# Side-chain replacements in a nanobody against archaeal ribosomal protein eS17

The starting design was a 124-residue nanobody (VHH) that could not be placed reliably on its target, the archaeal small ribosomal subunit protein eS17.

Starting design: ELQLVESGGGLVQAGGSLTVSCAASGRGFSSFPLGWSRQAPGKERELVAGISDRGRTYYADSVKGRFTISRDNAKNTLYLQMNSLKPEDTAMYYCAATVAGRVRDLRLDDFLYWGQGTQVTVSG

Target: MGNVKPAYIKRLALELLEKFPDEFSKDFEKNKVLVTKLSTISTKNIRNRVAGYITRIVEDRKKENEEES

Here is the predicted structure of the unmutated complex.
């Protein structure tokens, strides 16, 4: 098991979010289960890191949508 | 799944104005945050402007006050209005789409889809 670059994790997360835009939430534990179901990623550590990044993006989108000027 | 095609580039005098457009085909245009980047010869590509799916905007300091990003979801089109153009604005301009959450925090590696670019040349 080699070093997995953060850019690779980011790309996988973005691709999953693009494919399944309405499935993910800000709940990391639920997102871990979803990454396992919706991807072919075989490594638990990679799946968890992908789920973590997805969770961050969903939280950021909610913050962006809640900010009013 | 989203294809992006830029148009509207050309030659313009310093101080002039130009609007470049980005036509999207595919599904879900209105759900994507979008951006414009540019690359001058011999330079690294830089993010110039971004717009969220809800219409919030971001501009690089180098273009703030001169450039306006906008989107028309009914026409699946992204625009960049460029005013008070300078020779240093000469570059290939690219539109791009992402699923990332904050336009003010966007970086080039956040974008999933890119267009081929349209050349803007400012003489003067």
């Amino acid at each position: 098991m080699g070093n997995v670059k953060p850019a690779y994790i980011k790309r996988l997360a973005l691709e999953l979010l693009e494919k399944f835009p309405d499935e993910f939430s800000k709940d990391f534990e639920k997102n871990k289960v979803l990454v396992t179901k919706l991807s072919t990623i075989s490594t638990k550590n990679i799946r968890n890191r992908v789920a973590g990044y997805i969770t961050r993006i969903v939280e950021d989108r909610k913050k962006e949508n809640e900010e009013e000027s | 799944e989203l294809q992006l095609v830029e148009s509207g580039g050309g030659l313009v005098q310093a101080g002039g104005s130009l609007t470049v457009s980005c036509a999207a085909s595919g599904r879900g245009f209105s759900s994507f945050p979008l951006g414009w980047s540019r690359q001058a010869p011999g330079k690294e590509r830089e993010l110039v402007a971004g717009i969220s799916d809800r219409g919030r905007t971001y501009y690089a300091d180098s273009v703030k006050g001169r450039f306006t990003i906008s989107r028309d979801n009914a026409k699946n089109t992204l625009y960049l209005q460029m005013n008070s153009l300078k020779p240093e604005d000469t570059a290939m301009y690219y539109c791009a789409a992402t699923v990332a959450g904050r336009v003010r925090d966007l970086r080039l590696d956040d974008f999933l889809y890119w267009g081929q670019g349209t050349q803007v040349t400012v003489s003067g």

All structures and effects described here were predicted, and none was measured. Numbering runs sequentially along each chain, without an antibody scheme, and residues belong to the binder unless marked as the target's. Each mutant was made from, and compared with, the working design, meaning the best one up to that point.

## P33N

Pro33 in CDR1, whose contacts were unknown, became asparagine. The P33N mutant showed essentially unchanged predicted binding and was not kept. Asn33 only grazed target Arg61, perhaps too lightly to matter.

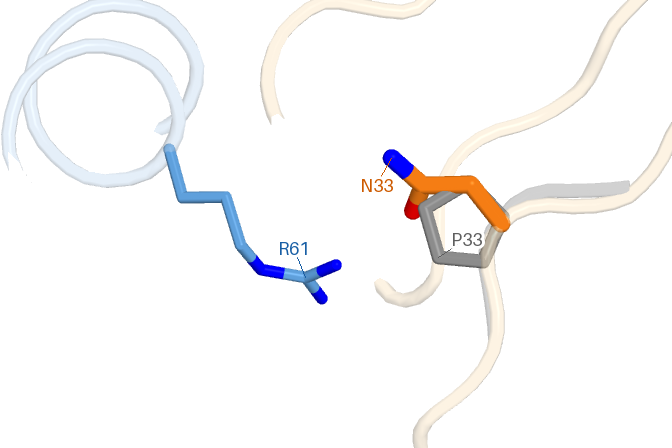
P33N beside target Arg61, with the old side chain gray, the new one orange and the target blue. In every panel, a dashed line is a polar contact in that particular model; the text goes by what most predictions agree on, which may be fewer bonds.

## R56V and G101A

Arg56 in CDR2 became valine and Gly101 in CDR3 became alanine; neither had assignable contacts. In silico, the pair lowered affinity and was dropped. The binder's placement remained uncertain, leaving no structural explanation.

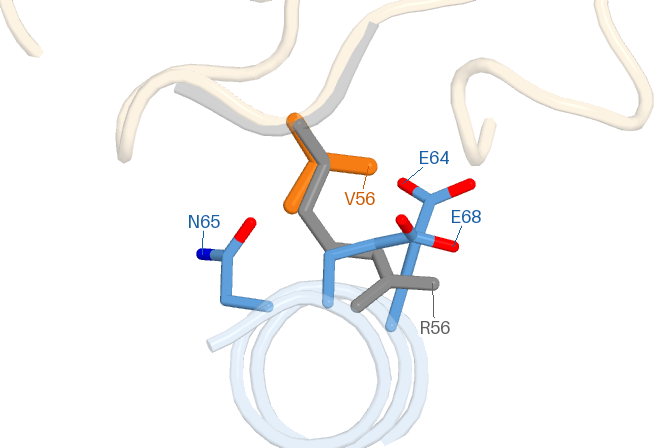
R56V with target Glu64, Asn65 and Glu68, the old binder laid onto the new pose.

## R54T and D110L

These replacements neutralized Arg54 in CDR2 and Asp110 in CDR3, both without known partners. With them, the binder was expected to bind less avidly, and they were discarded. No dependable pose emerged to show why.

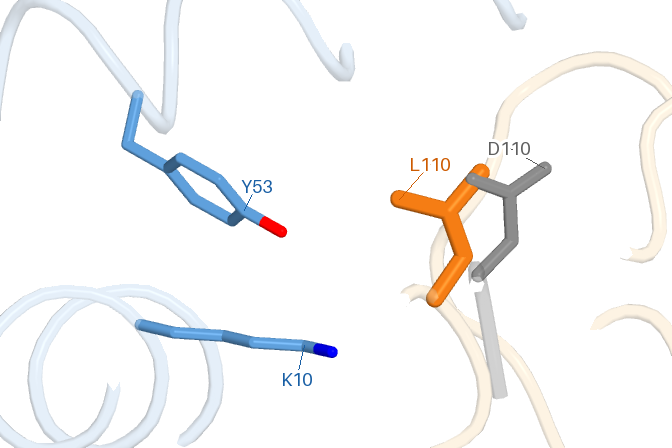
D110L with target Lys10 and Tyr53, the old binder laid onto the new pose.

## S52K and R107W

Ser52 in CDR2 became lysine and Arg107 in CDR3 became tryptophan, again with their original contacts undefined. The mutant showed reduced predicted binding and was set aside. Its interface was too uncertain to interpret.

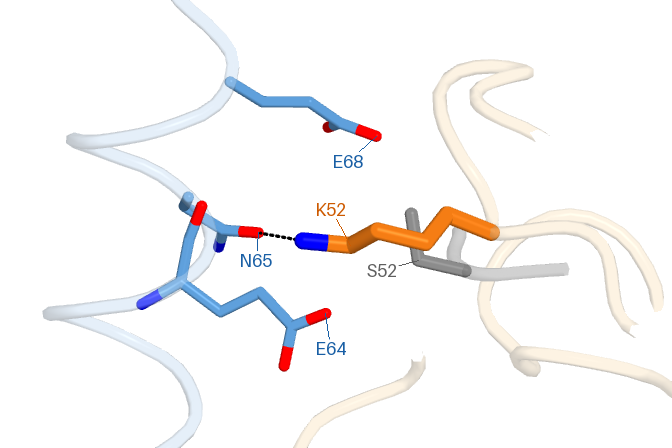
S52K with target Glu64, Asn65 and Glu68.

## R54K and R104K

Lysine replaced Arg54 in CDR2 and Arg104 in CDR3, neither of which had established partners. Computed affinity stayed about the same, so the start remained the working design. Lys54 rested against target Glu68, while Lys104 found no lasting partner. Keeping both positive charges may have made the exchange tolerable.

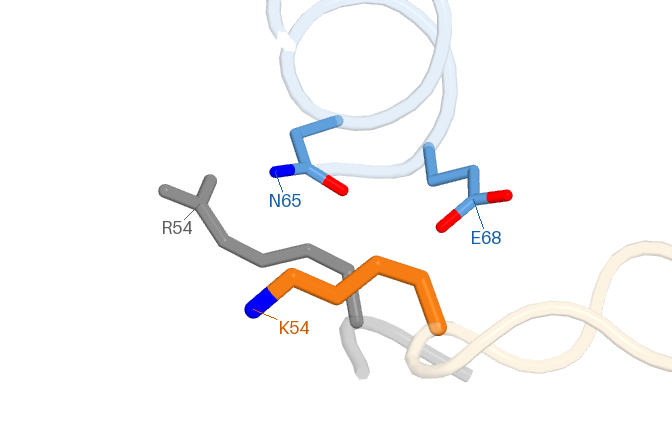
R54K with target Asn65 and Glu68.

## G28N and F32Y

In CDR1, whose position on the target was unresolved, Gly28 became asparagine and Phe32 became tyrosine. With both, the binder was predicted to bind more avidly, and this mutant became the working design.

It had a defined pose, in which Tyr32 lay against target Glu18 and hydrogen-bonded to it, while Asn28 made no consistent contact. Tyrosine's hydroxyl can donate a hydrogen bond to a carboxylate, which offered a plausible explanation, although neither replacement was tested alone.

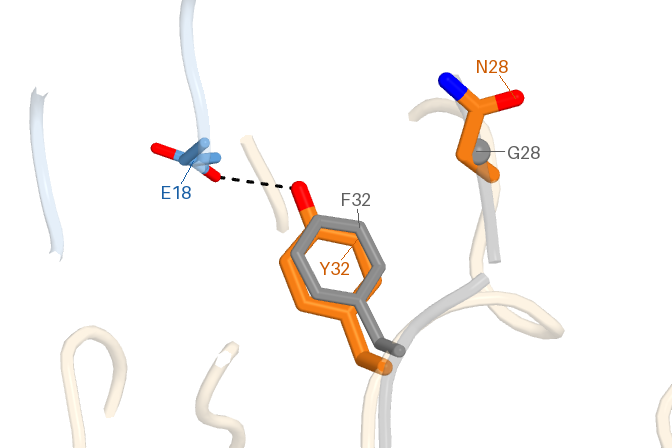
F32Y and G28N with target Glu18.

## S31I

Ser31 in CDR1, which had no persistent target contact, became isoleucine. The S31I mutant showed reduced modelled binding and was not kept. The Ile31 backbone hydrogen-bonded to target Arg61, and Arg27 gained a salt bridge to target Glu18. These apparently favorable contacts did not explain the loss.

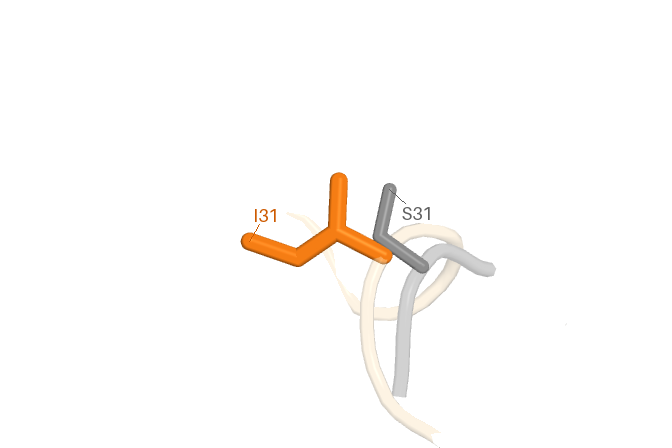
S31I, with no target residue near enough to draw.

## S52Y and V99S

Tyrosine replaced Ser52, which had brushed target Glu64. Serine replaced Val99 in CDR3, which had packed against target Leu14 and Glu18 and made a backbone hydrogen bond to target Arg61. In silico, affinity fell sharply, and the pair was rejected.

The pose became unreliable. Removing a nonpolar contact, crowding position 52 with a ring, or both could have been responsible.

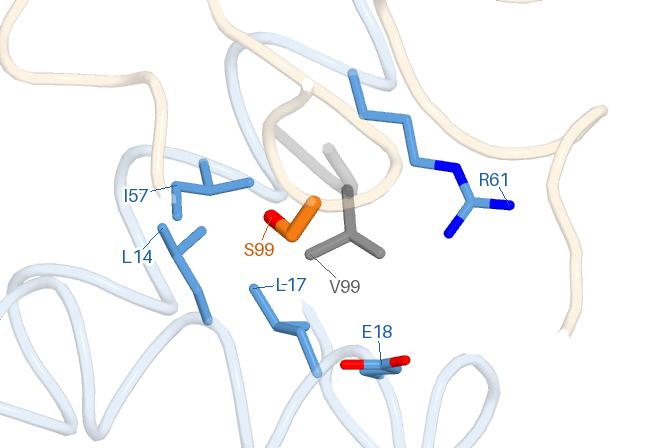
V99S with target Leu14, Leu17, Glu18, Ile57 and Arg61.

## P33N and V99M

Pro33, without a steady partner, became asparagine. Val99, against target Leu14 and Glu18 and backbone-bonded to target Arg61, became methionine. With these, the binder was expected to bind more avidly, and both were carried forward.

Met99 packed against target Leu17 and Glu18 and kept the backbone bond. Asn33 and the Ser31 backbone also hydrogen-bonded to target Arg61, as did Ser52 and Asp53 to target Asn65. Meanwhile, Asp109 stopped packing against target Lys10, and Asp110 lost a hydrogen bond to target Tyr53. The binder seemed to have settled differently. P33N had been neutral alone, but in another background, so the credit could not be divided.

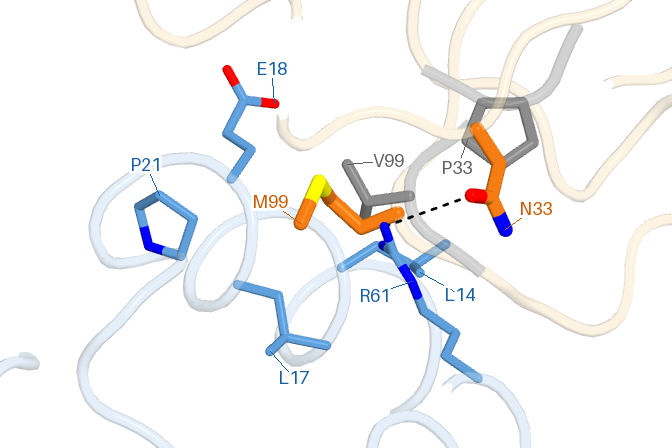
V99M and P33N with target Leu14, Leu17, Glu18, Pro21 and Arg61.

## R102N

Asparagine replaced Arg102 in CDR3, which had lain along target Asp60 and Glu64 and formed a salt bridge with target Glu67. The mutant showed greatly reduced predicted binding, so arginine stayed.

Asn102 reached only target Glu64, and Ser52 and Asp53 lost their bonds to target Asn65. A short, neutral side chain probably suited this acidic stretch much less than a long, positive one.

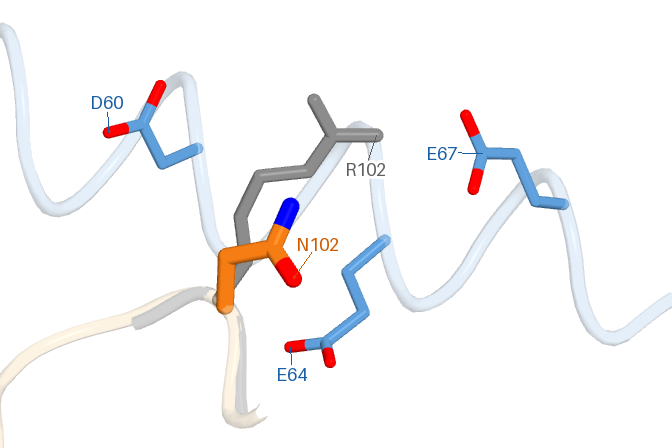
R102N with target Asp60, Glu64 and Glu67.

## Y32T and F111D

Tyr32, packed and hydrogen-bonded against target Glu18, became threonine. Phe111 in CDR3, whose backbone had bonded to target Arg11, became aspartate. Computed affinity dropped steeply, and neither was kept.

No trustworthy pose remained. Threonine may have been too short to reach the glutamate, and losing the Phe111 ring may have unsettled CDR3.

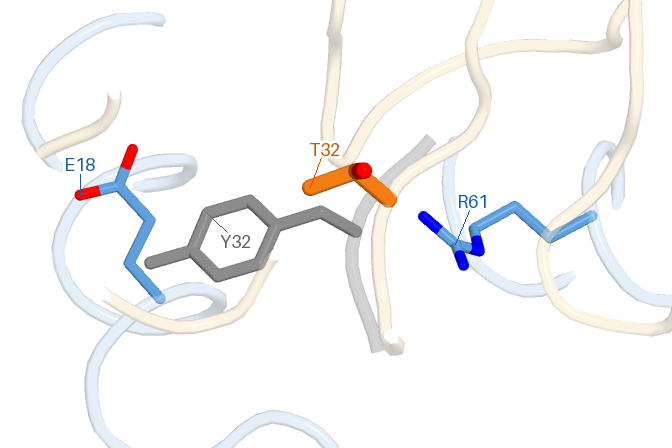
Y32T with target Glu18 and Arg61.

## D53S and D110S

Serine replaced Asp53 in CDR2, which had salt-bridged target Arg61 and hydrogen-bonded target Asn65, and Asp110, which had salt-bridged target Lys10. With both serines, the binder was predicted to bind far less avidly, and the aspartates stayed. The mutant could not be placed with confidence, plausibly because charge pairs at separate parts of the site vanished together.

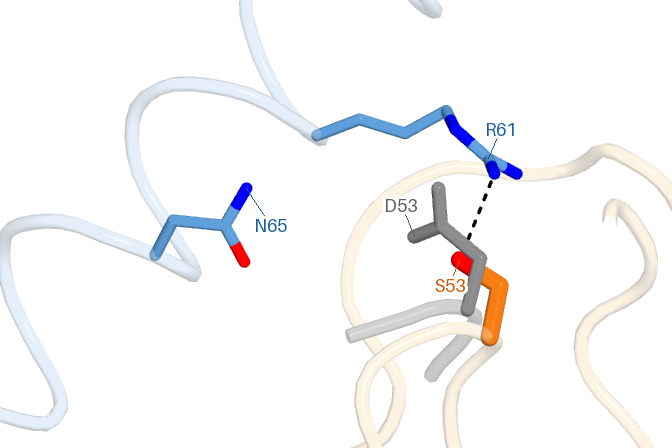
D53S with target Arg61 and Asn65.

## S31I with Asn33 and Met99 present

Ser31, whose backbone now bonded to target Arg61, became isoleucine. The mutant showed improved predicted binding and became the working design.

Ile31 kept that bond and packed against target Pro21. Arg27 gained packing and a salt bridge with target Glu18, which lost its bond to the binder's Glu1 backbone. The same replacement had hurt earlier, when the salt bridge appeared without the proline contact. P33N and V99M had probably positioned the loop so that isoleucine could reach a nonpolar partner.

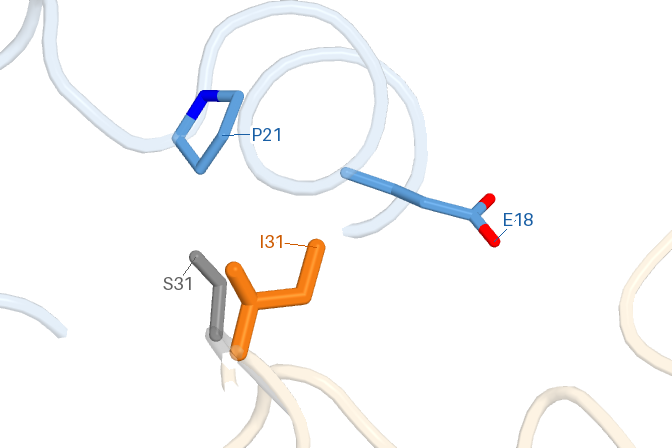
S31I with target Glu18 and Pro21.

## G101K

Gly101, in faint contact with target Ile57, Asp60 and Arg61, became lysine. In silico, G101K lowered affinity drastically and was discarded. The pose was no longer dependable. There may have been no room for a long side chain, or the loop may have needed glycine's backbone freedom.

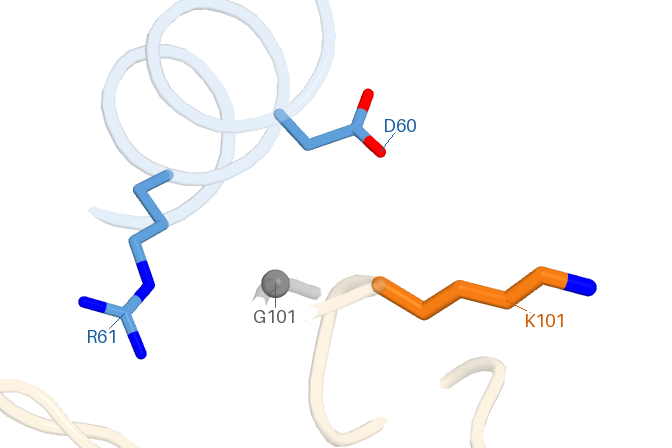
G101K with target Asp60 and Arg61.

## D53S and D109R

Asp53, partner of target Arg61 and Asn65, became serine, and Asp109 in CDR3, salt-bridged to target Lys10, became arginine. With these, the binder was expected to bind much less avidly, and neither was retained.

Ser53 offered target Arg61 only a hydrogen bond, and Arg109 put positive charge beside target Lys10. Ser52 lost its bond to target Asn65, and the Glu1 backbone took over from Arg27 at target Glu18. Lost attraction and new repulsion likely both contributed.

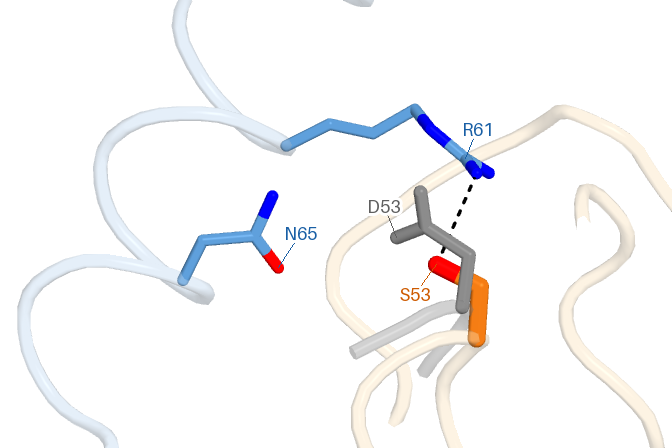
D53S with target Arg61 and Asn65.

## I31L and Y32F

Ile31, in contact with target Pro21 and Arg61, became leucine, and Tyr32, bonded to target Glu18, reverted to phenylalanine. The mutant showed reduced modelled binding and was dropped.

Leu31 preserved isoleucine's contacts, whereas Phe32 packed against target Glu18 without a hydrogen bond. Arg27 also left that glutamate, and Asn33 lost its bond to target Arg61. This fitted a role for the hydroxyl without isolating it.

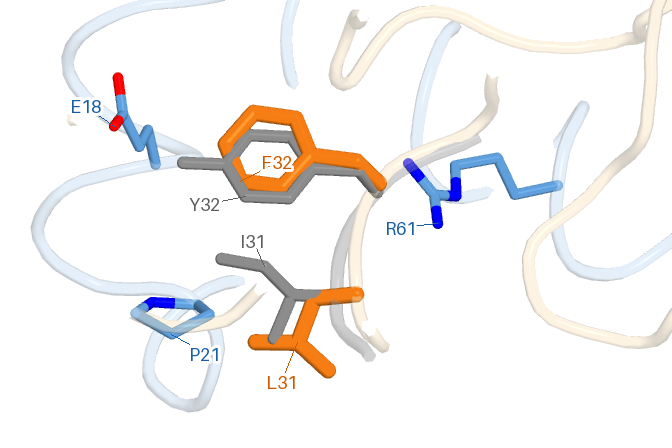
I31L and Y32F with target Glu18, Pro21 and Arg61.

## R54E and G101Y

Arg54, resting on target Asn65, became glutamate, and Gly101, skimming target Ile57, Asp60 and Arg61, became tyrosine. Computed affinity was far lower, and the pair was rejected.

No reliable pose was found. Bulk at position 101 was again a suspect, as was negative charge near the target's acidic C-terminal end.

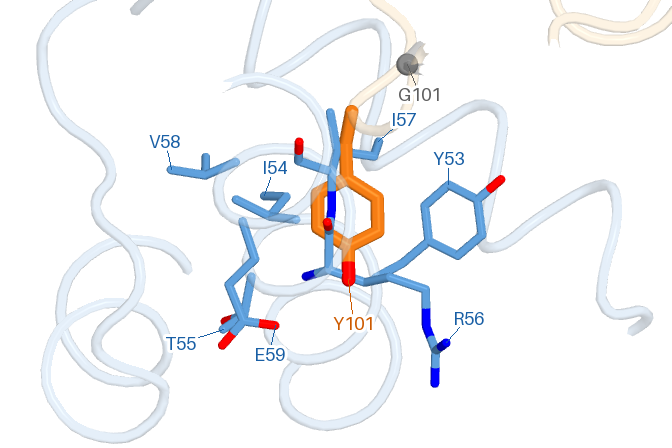
G101Y laid onto the earlier design's pose, with target residues Tyr53 through Glu59.

## I31V and Y32N

Valine replaced Ile31, which had touched target Pro21 and Arg61, and asparagine replaced Tyr32, the partner of target Glu18. With both, the binder was predicted to bind far less avidly, and the working design stood.

Val31 retained isoleucine's contacts, but Asn32 scarcely reached the glutamate. Arg27 let go of target Glu18, and Asn33 lost its bond to target Arg61. New contacts from Asn28 to the target Glu18 backbone, Arg56 to target Glu68 and Leu112 to target Glu15 did not compensate. Losing the ring as well as the hydroxyl may have mattered, though valine's share was unknown.

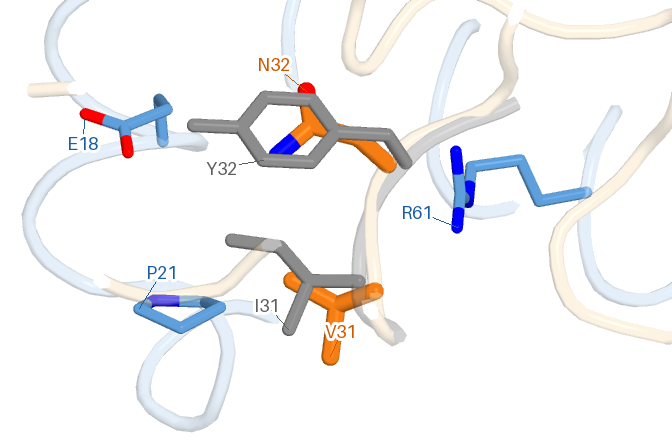
I31V and Y32N with target Glu18, Pro21 and Arg61.

## N33D and D110Y

Asn33, hydrogen-bonded to target Arg61, became aspartate, and Asp110, salt-bridged to target Lys10, became tyrosine. The mutant showed severely reduced predicted binding and was not adopted.

Its placement was uncertain. Although aspartate can pair with arginine, Asp53 already supplied that charge, so there may have been little to offset the lost pairing with target Lys10.

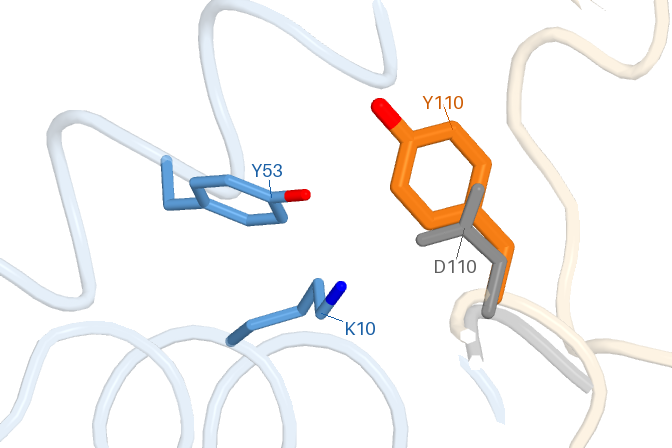
D110Y laid onto the earlier design's pose, with target Lys10 and Tyr53.

## The final design and what the predictions favored

The best design carried G28N, S31I, F32Y, P33N and V99M. Its predicted binding was far better than the start's, and its interface was modelled with moderate confidence.

Final design: ELQLVESGGGLVQAGGSLTVSCAASGRNFSIYNLGWSRQAPGKERELVAGISDRGRTYYADSVKGRFTISRDNAKNTLYLQMNSLKPEDTAMYYCAATMAGRVRDLRLDDFLYWGQGTQVTVSG

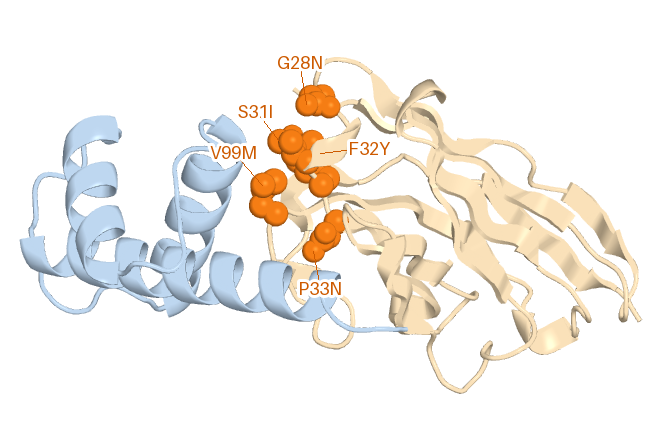
The final complex, with the target pale blue, the binder pale orange and side chains that differ from the start as orange spheres.

Around target Leu14, Leu17, Glu18 and Pro21, the predictions favored nonpolar packing from Ile31, Met99 and Leu112, with Arg27, Tyr32 and Tyr113 supplying positive charge or hydroxyls to the glutamate. Isoleucine at position 31 helped only once Asn33 and Met99 were present.

Target Arg61 and Asn65 were best met by compact polar or acidic side chains, namely Asn33, Ser52 and Asp53, supported by backbone bonds from positions 31 and 99. Elsewhere the favored design matched charges, with Arg56, Arg102 and Arg104 along target Glu64, Glu67 and Glu68, and Asp109 and Asp110 at target Lys10.

The predictions argued most directly against a short, neutral residue at position 102 and a large one at 101. On the less direct evidence of paired replacements, they also disfavored giving up Tyr32, enlarging Ser52, putting a small polar residue at position 99, and removing or reversing the negative charges at binder positions 53, 109 and 110.